The target is a CheY-like response regulator receiver protein from Sphaerotilaceae.

Target sequence: MSTARRQVLYIEDEPLNAELMQALFEQRPHLDLVIAVDGAQAFALGPTIRPVLLLVDLRLPDCLGSELLPLLRLRFGWRQVPAVAVTAEHGFGGGSGAFVEVWHKPLDLDHVLQRLDEWLPPD

Starting binder: SEEEKRERFARLFKIAFVVVIKQSGLEEARKLFEEFKEVFKEEFSSEELEKIYDEAKEEALAELAQ

A model of the two together, with the target as the first chain:
């Protein structure tokens, strides 16, 4: 392949949720899912990736995803990278517009795939 | 509360800079830190952020020495 796959960073500590998202991304081979298990790992991975989309669990072992996002954006120059909040919390209202969308757990898999196809279609 | 939010953010700031120092070294981390100070100056004084940065530096250097 002469073209690198576009990367999506998913910040998620629960292995089963990570496995589910990996299975979804296997259906979209033009996308490469990169998983960080917490905020510290997201910072550690950041220099080696250029994500086109961020999927951020709001509850992480070391931080809140809503507070992590602006730091990642400033550190790595990702201000223009769209971010989705992923949460089990039903009262979250989008957090000041930093997130383009909120995906509530359990994830609606058809909705996730539809959004990936809309935002990140194959070349 | 507002105080809890400030403390939580300070802890995350420290986590971020421990990682940045280990990845990029003190010179690059300091440049980034100066940018962060400007961005967050309405929420934290320079003195507060310097204290957090010094703690992050101490921790990062201790981890690198292991």
């Amino acid at each position: 392949m002469s073209t690198a796959r576009r990367q999506v960073l998913y910040i998620e500590d629960e292995p089963l949720n990570a496995e589910l998202m990996q299975a979804l991304f296997e259906q979209r081979p033009h996308l490469d899912l990169v998983i960080a298990v917490d905020g510290a790992q997201a910072f550690a991975l950041g220099p080696t990736i250029r994500p086109v989309l961020l999927l951020v669990d709001l509850r992480l072992p070391d931080c809140l995803g809503s507070e992590l996002l602006p730091l990642l954006r400033l550190r790595f120059g990702w201000r223009q990278v769209p971010a989705v909040a992923v949460t089990a919390e039903h009262g979250f209202g989008g957090g000041s517009g930093a997130f383009v969308e909120v995906w509530h757990k359990p994830l609606d898999l058809d909705h996730v795939l539809q959004r990936l196809d809309e935002w990140l279609p194959p070349d | 509360s507002e105080e809890e939010k400030r403390e939580r953010f300070a802890r995350l700031f420290k986590i971020a800079f421990v990682v940045v120092i280990k990845q990029s070294g003190l010179e690059e981390a300091r440049k980034l830190f100066e940018e962060f100070k400007e961005v967050f100056k309405e929420e934290f004084s320079s003195e507060e952020l310097e204290k957090i940065y010094d703690e992050a530096k101490e921790e990062a250097l201790a981890e690198l020495a292991q």

All structures and binding outcomes here are computed predictions, not measurements.

The first round changes the binder's Ile15 to Lys. The isoleucine, on helix 1, rests against the target's Ala40 and Asp62. Predicted affinity turns out far lower, and the model cannot settle on a bound arrangement. Lysine could in principle pair with Asp62, but the spot probably depends on nonpolar contact.

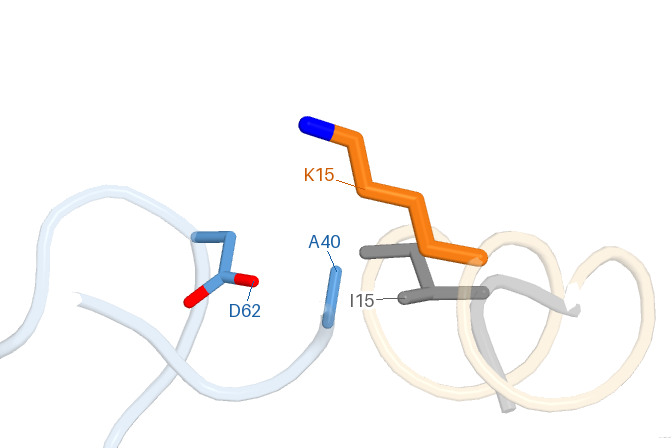
Ile15 to Lys beside the target's Ala40 and Asp62, with the old side chain gray, the new one orange and target residues blue. Here and below, any dashes link polar atoms that lie close in one sampled model; a bond that most other predictions lack is treated as absent in the text.

Next comes Phe40 to Ile on binder helix 2, where the ring meets the target's Leu71. This variant is predicted to bind much more loosely, with no reliable placement. Isoleucine is also hydrophobic, so the ring's reach or flat shape is likely what matters.

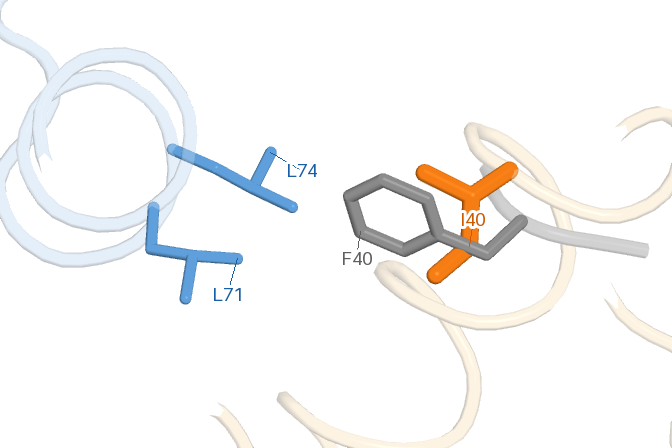
Phe40 to Ile, with the target's Leu71 and Leu74.

Round three takes Ser24 to Ala, removing a helix 1 hydroxyl that hydrogen-bonds to the target's Arg75. The prediction places it about level with the working design, and the edit is not kept. Alanine only grazes Arg75, which suggests the serine's bond contributes little.

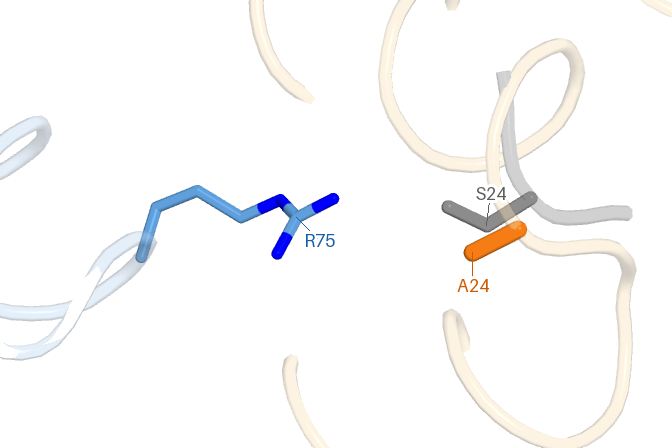
Ser24 to Ala near the target's Arg75.

Phe36 to Arg replaces a helix 2 ring lying across the target's Leu71 and Leu74. It leaves a far weaker binder in the model, without a dependable complex. A charged side chain presumably suits these leucines poorly, and the target's nearby Arg75 may repel it.

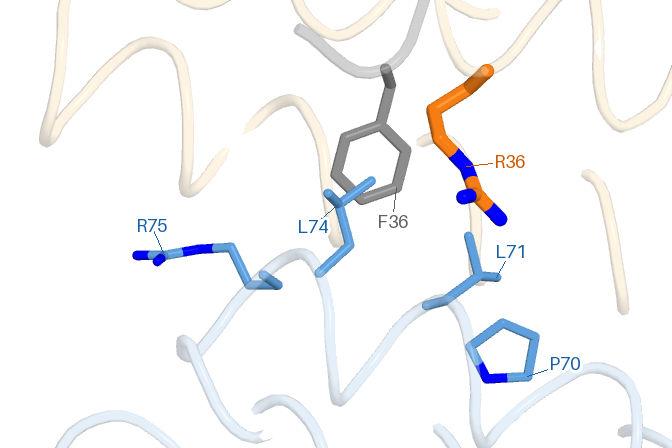
Phe36 to Arg among the target's Pro70, Leu71, Leu74 and Arg75.

Round five edits Val39 to Ala, where helix 2 leans on the target's Leu74. Computed affinity comes out far higher, and this becomes the working design. Ala39 hardly reaches Leu74, but the binder's Phe36 gains contact with the target's Arg75. The binder's Gln23 settles against Ala44 while giving up hydrogen bonds to Arg75 and the Phe43 backbone. The smaller residue may let the helices seat more comfortably, though the contacts alone do not explain so large a gain.

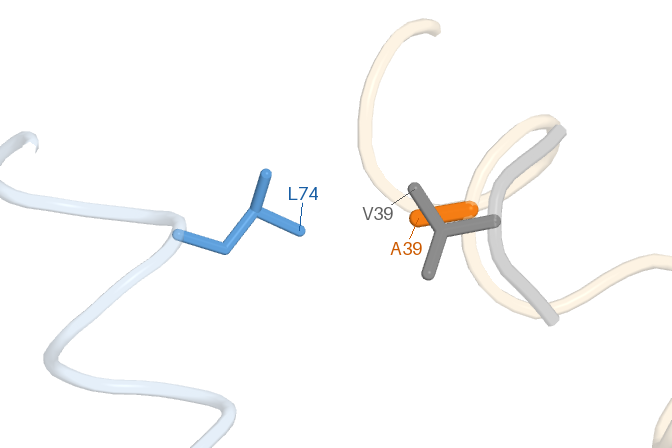
Val39 to Ala beside the target's Leu74.

Ala16 to Phe enlarges a helix 1 residue that sits against the target's Phe43. Modelled binding is much looser, and no convincing complex forms. The likely cause is crowding, with room here for a methyl group but not a ring.

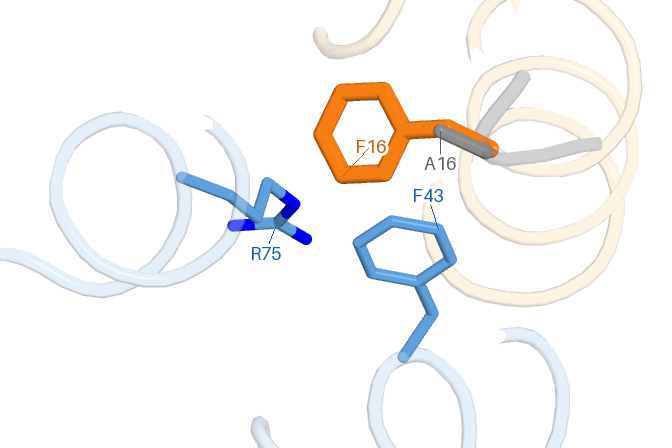
Ala16 to Phe, with the target's Phe43 and Arg75.

Round seven combines Phe13 to Leu with Val19 to Ala, both on helix 1. Phe13 only brushes the target's Leu71, while Val19 covers Ala40, Phe43 and Ala44. The pair is predicted to fall far below the working design. Leu13 makes fuller contact with Leu71, but Ala19 retains only Phe43. The binder's Phe9 and Val20 gain contact with Glu67 and Arg75 respectively, while Gln23 loses its bond to the Ala44 backbone and Phe36 leaves Arg75. Lost coverage at position 19 is a plausible cause, but the two edits cannot be separated.

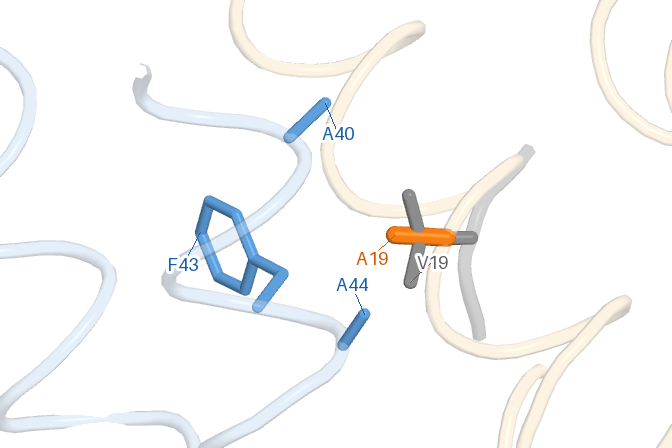
Val19 to Ala against the target's Ala40, Phe43 and Ala44.

Ser24 to Tyr alters a binder residue that by now has only marginal contact with the target's Arg75. The result is a much weaker predicted binder that the model cannot place with confidence. Since alanine was tolerated, the bulky ring probably does not fit at this end of helix 1.

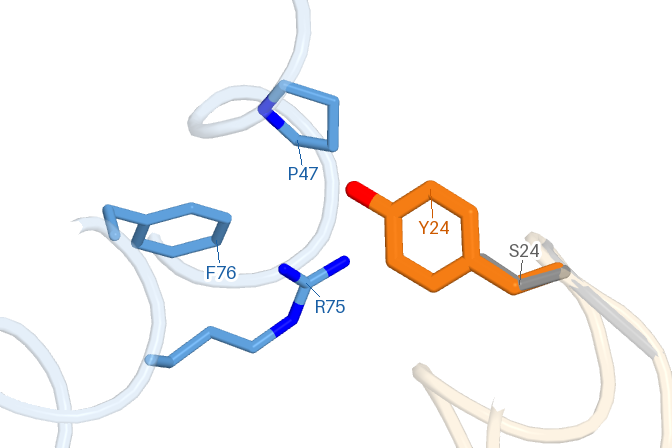
Ser24 to Tyr laid onto the earlier design's pose, with the target's Pro47, Arg75 and Phe76.

Round nine tries Phe36 to Thr, at a ring now touching the target's Leu71, Leu74 and Arg75. Predicted affinity is far lower, and the binding mode becomes uncertain. Threonine is uncharged, so loss of the broad hydrophobic surface is a more likely common cause than charge for this result and the arginine one.

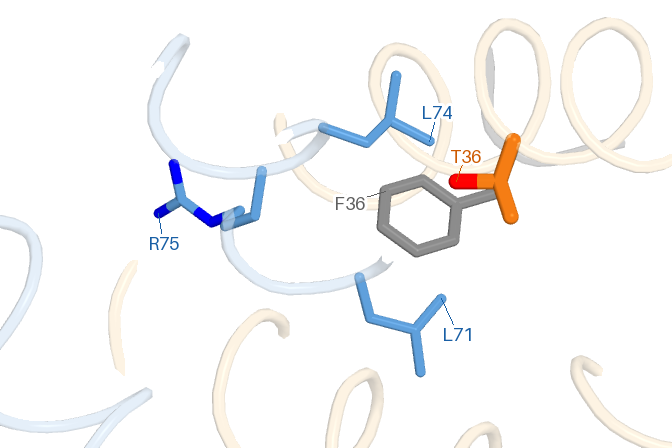
Phe36 to Thr, with the target's Leu71, Leu74 and Arg75.

Ile15 to Val trims a single carbon from the binder side chain that meets the target's Ala40 and Asp62. The variant is expected to bind much more loosely and has no trustworthy docked structure. Together with the lysine result, this suggests that the position needs both isoleucine's nonpolar character and its full length.

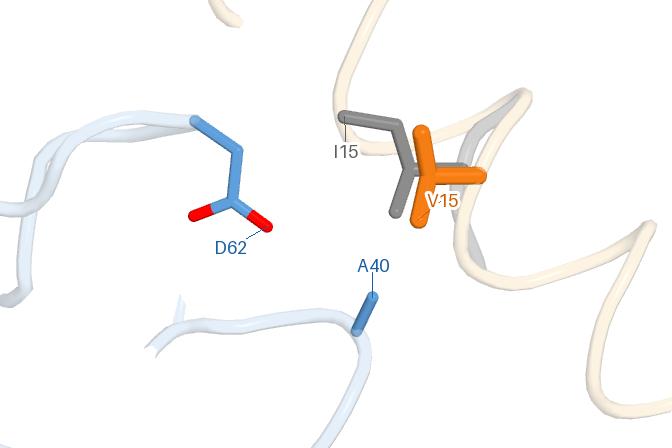
Ile15 to Val beside the target's Ala40 and Asp62.

Val19 to Glu puts an acid where the binder's valine spans the target's Ala40, Phe43 and Ala44. The model places it below the working design. Glu19 holds only Phe43, as Ala19 did. The binder's Val20 picks up Arg75, and Gln23 moves off Ala44 to hydrogen-bond with Arg75 and the Phe43 backbone. These bonds apparently do not make up for uncovering the two alanines.

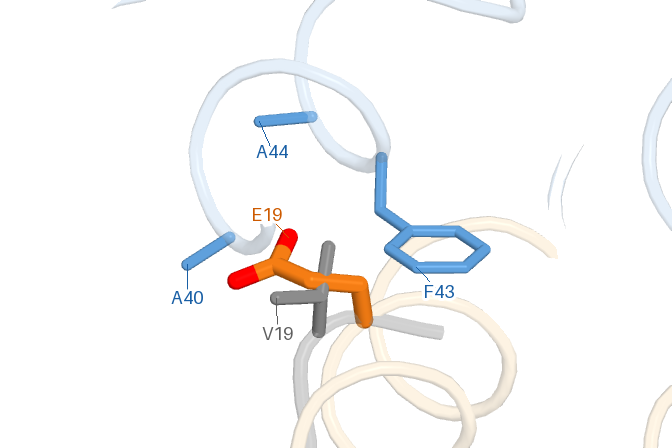
Val19 to Glu against the target's Ala40, Phe43 and Ala44.

Round twelve changes Phe9 to Tyr, adding a hydroxyl to a helix 1 ring that contacts the target's Leu71. This yields a far stronger binder by prediction and is carried forward. Tyr9 lies against Glu67, the binder's Phe13 closes onto Leu71, and its Glu28 forms a salt bridge with Arg75. Meanwhile Gln23 lets go of Pro47, and Phe36 of Arg75. A ring with a polar tip may suit the boundary between a leucine and a glutamate, although no hydrogen bond from the hydroxyl is evident.

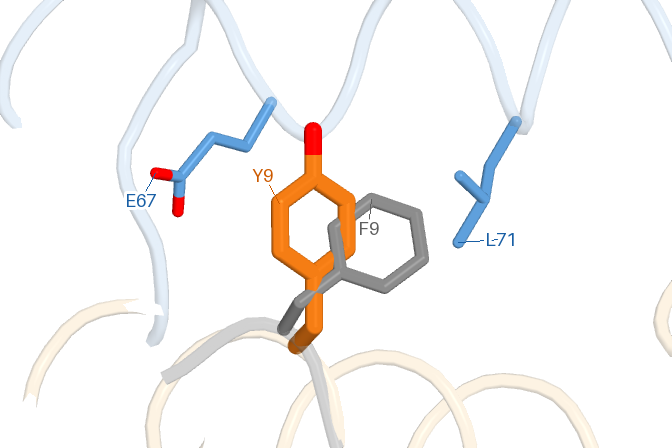
Phe9 to Tyr, with the target's Glu67 and Leu71.

Ser24 to Glu then arrives together with Glu35 to Leu. The serine has no lasting target contact at this stage, and Glu35, on helix 2, rests on the target's Leu74. Computed affinity turns out higher, and both edits join the working design. Glu24 takes over the salt bridge to Arg75 from the binder's Glu28, while Leu35 keeps the Leu74 contact. A better placed acid or a more hydrophobic partner for Leu74 could each account for the gain.

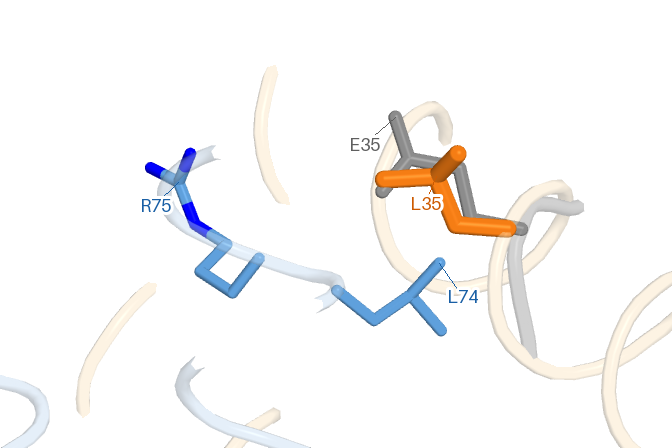
Glu35 to Leu, with the target's Leu74 and Arg75.

Round fourteen pairs Leu35 to Gln with Leu49 to Phe. Leu35 touches the target's Leu74, whereas Leu49, on binder helix 3, makes no consistent target contact. The variant is predicted to bind about as tightly as the working design, and neither edit is adopted. Gln35 stays against Leu74 and hydrogen-bonds to its backbone, Phe49 remains out of contact, and the bridge from Glu28 to Arg75 returns. Position 35 thus seems able to accept a polar side chain, which hints, without proving it, that Glu24 mattered more in the previous round.

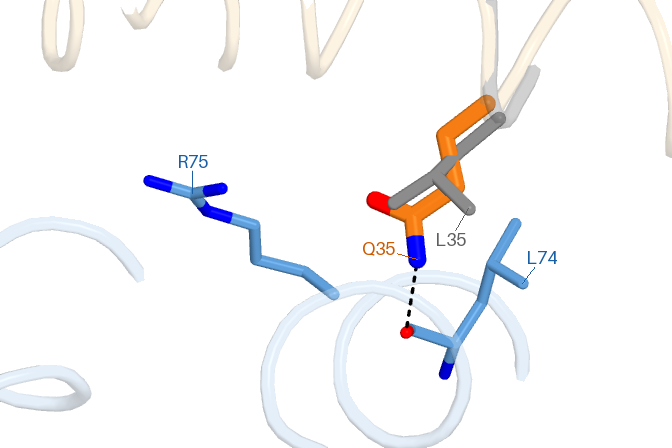
Leu35 to Gln, with the target's Leu74 and Arg75.

Phe13 to Glu swaps out a binder ring now seated on the target's Leu71. Its predicted binding falls below that of the working design. Glutamate scarcely touches the leucine, so the loss probably reflects missing hydrophobic contact.

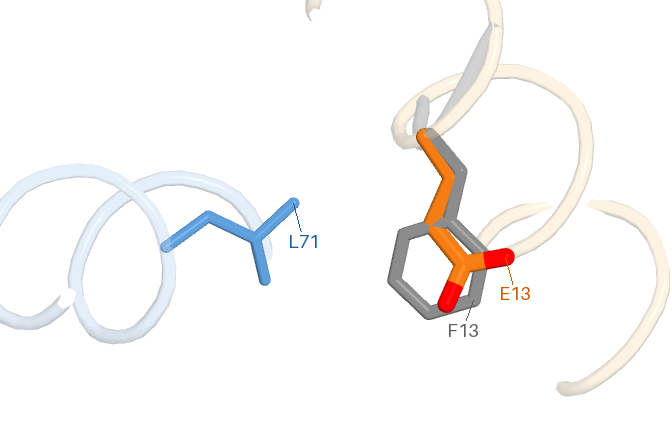
Phe13 to Glu beside the target's Leu71.

Phe13 to Val puts a small nonpolar residue in place of the same ring on Leu71. This also leaves a weaker binder in the model. Valine makes only glancing contact, suggesting that hydrophobicity is not enough without reach.

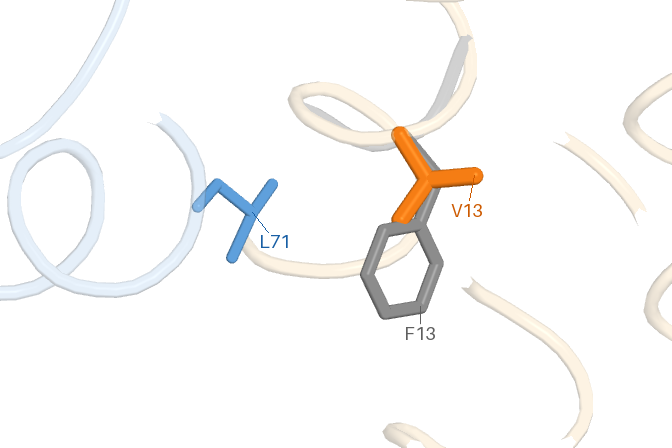
Phe13 to Val beside the target's Leu71.

Phe36 to Asn revisits the binder ring covering the target's Leu71 and Leu74. Predicted affinity drops sharply, with no well-defined complex. Like arginine and threonine, asparagine presumably cannot stand in for a large nonpolar face.

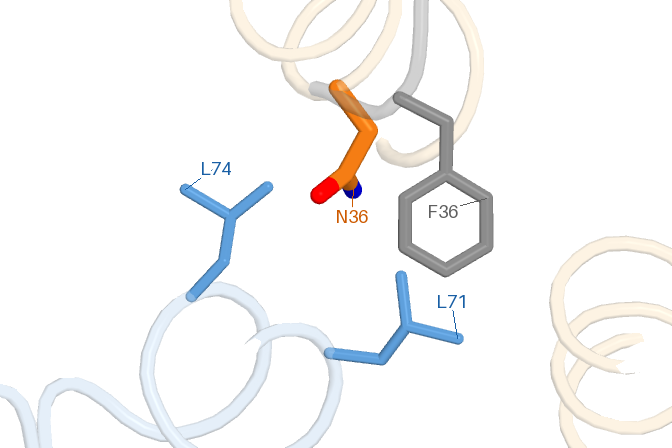
Phe36 to Asn, with the target's Leu71 and Leu74.

Round eighteen makes two binder edits, Gln23 to Leu and Glu24 to Lys. Gln23 lies against the target's Ala44 and hydrogen-bonds to its backbone, while Glu24 pairs with Arg75. Modelled binding is much looser. Leu23 still touches Ala44 but cannot make the side-chain hydrogen bond, and Lys24 finds no stable partner. Both polar anchors disappear, and lysine may repel Arg75, but each edit's share is unknown.

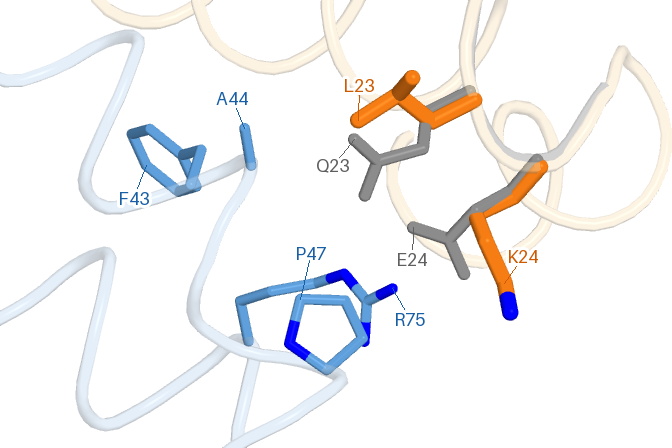
Gln23 to Leu and Glu24 to Lys, with the target's Phe43, Ala44, Pro47 and Arg75.

The best design overall is the one from round thirteen, carrying Phe9 to Tyr, Ser24 to Glu, Glu35 to Leu and Val39 to Ala. It is predicted to bind far better than the starting binder, with a confidently modelled interface.

Final binder: SEEEKRERYARLFKIAFVVVIKQEGLEEARKLFELFKEAFKEEFSSEELEKIYDEAKEEALAELAQ

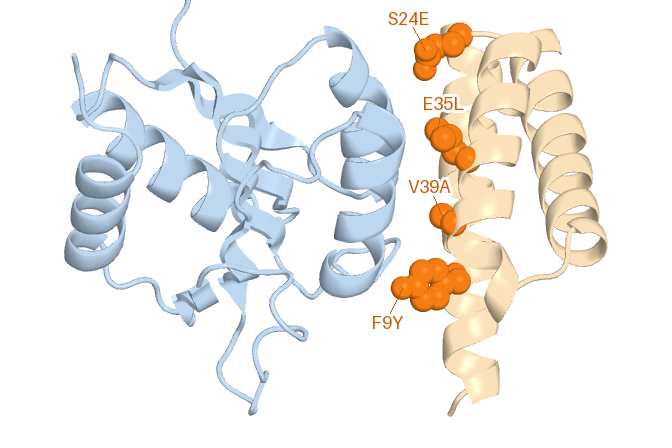
The final complex, with the target pale blue, the binder pale orange and side chains that differ from the start as orange spheres.

The predictions favor a closely fitted hydrophobic center. Around the target's Leu71 and Leu74, they call for large rings at binder positions 13, 36 and 40, with Tyr9 spanning Leu71 and Glu67. Across the target's Ala40, Phe43 and Ala44, they favor Ile15, Ala16 and Val19, where size appears to matter as much as chemistry. The binder's Leu12 also sits in the center, and its Arg8 forms a salt bridge with Glu67, but neither was varied.

At the rim, the predictions lean toward Gln23 for the target's Ala44 backbone and Glu24 for Arg75, although both rest on paired edits. Binder position 39 does better with alanine than valine, and position 35 seems to take leucine or glutamine. The things to avoid are rings at 16 and 24, charged or shortened side chains in the hydrophobic center, and probably a positive charge facing Arg75.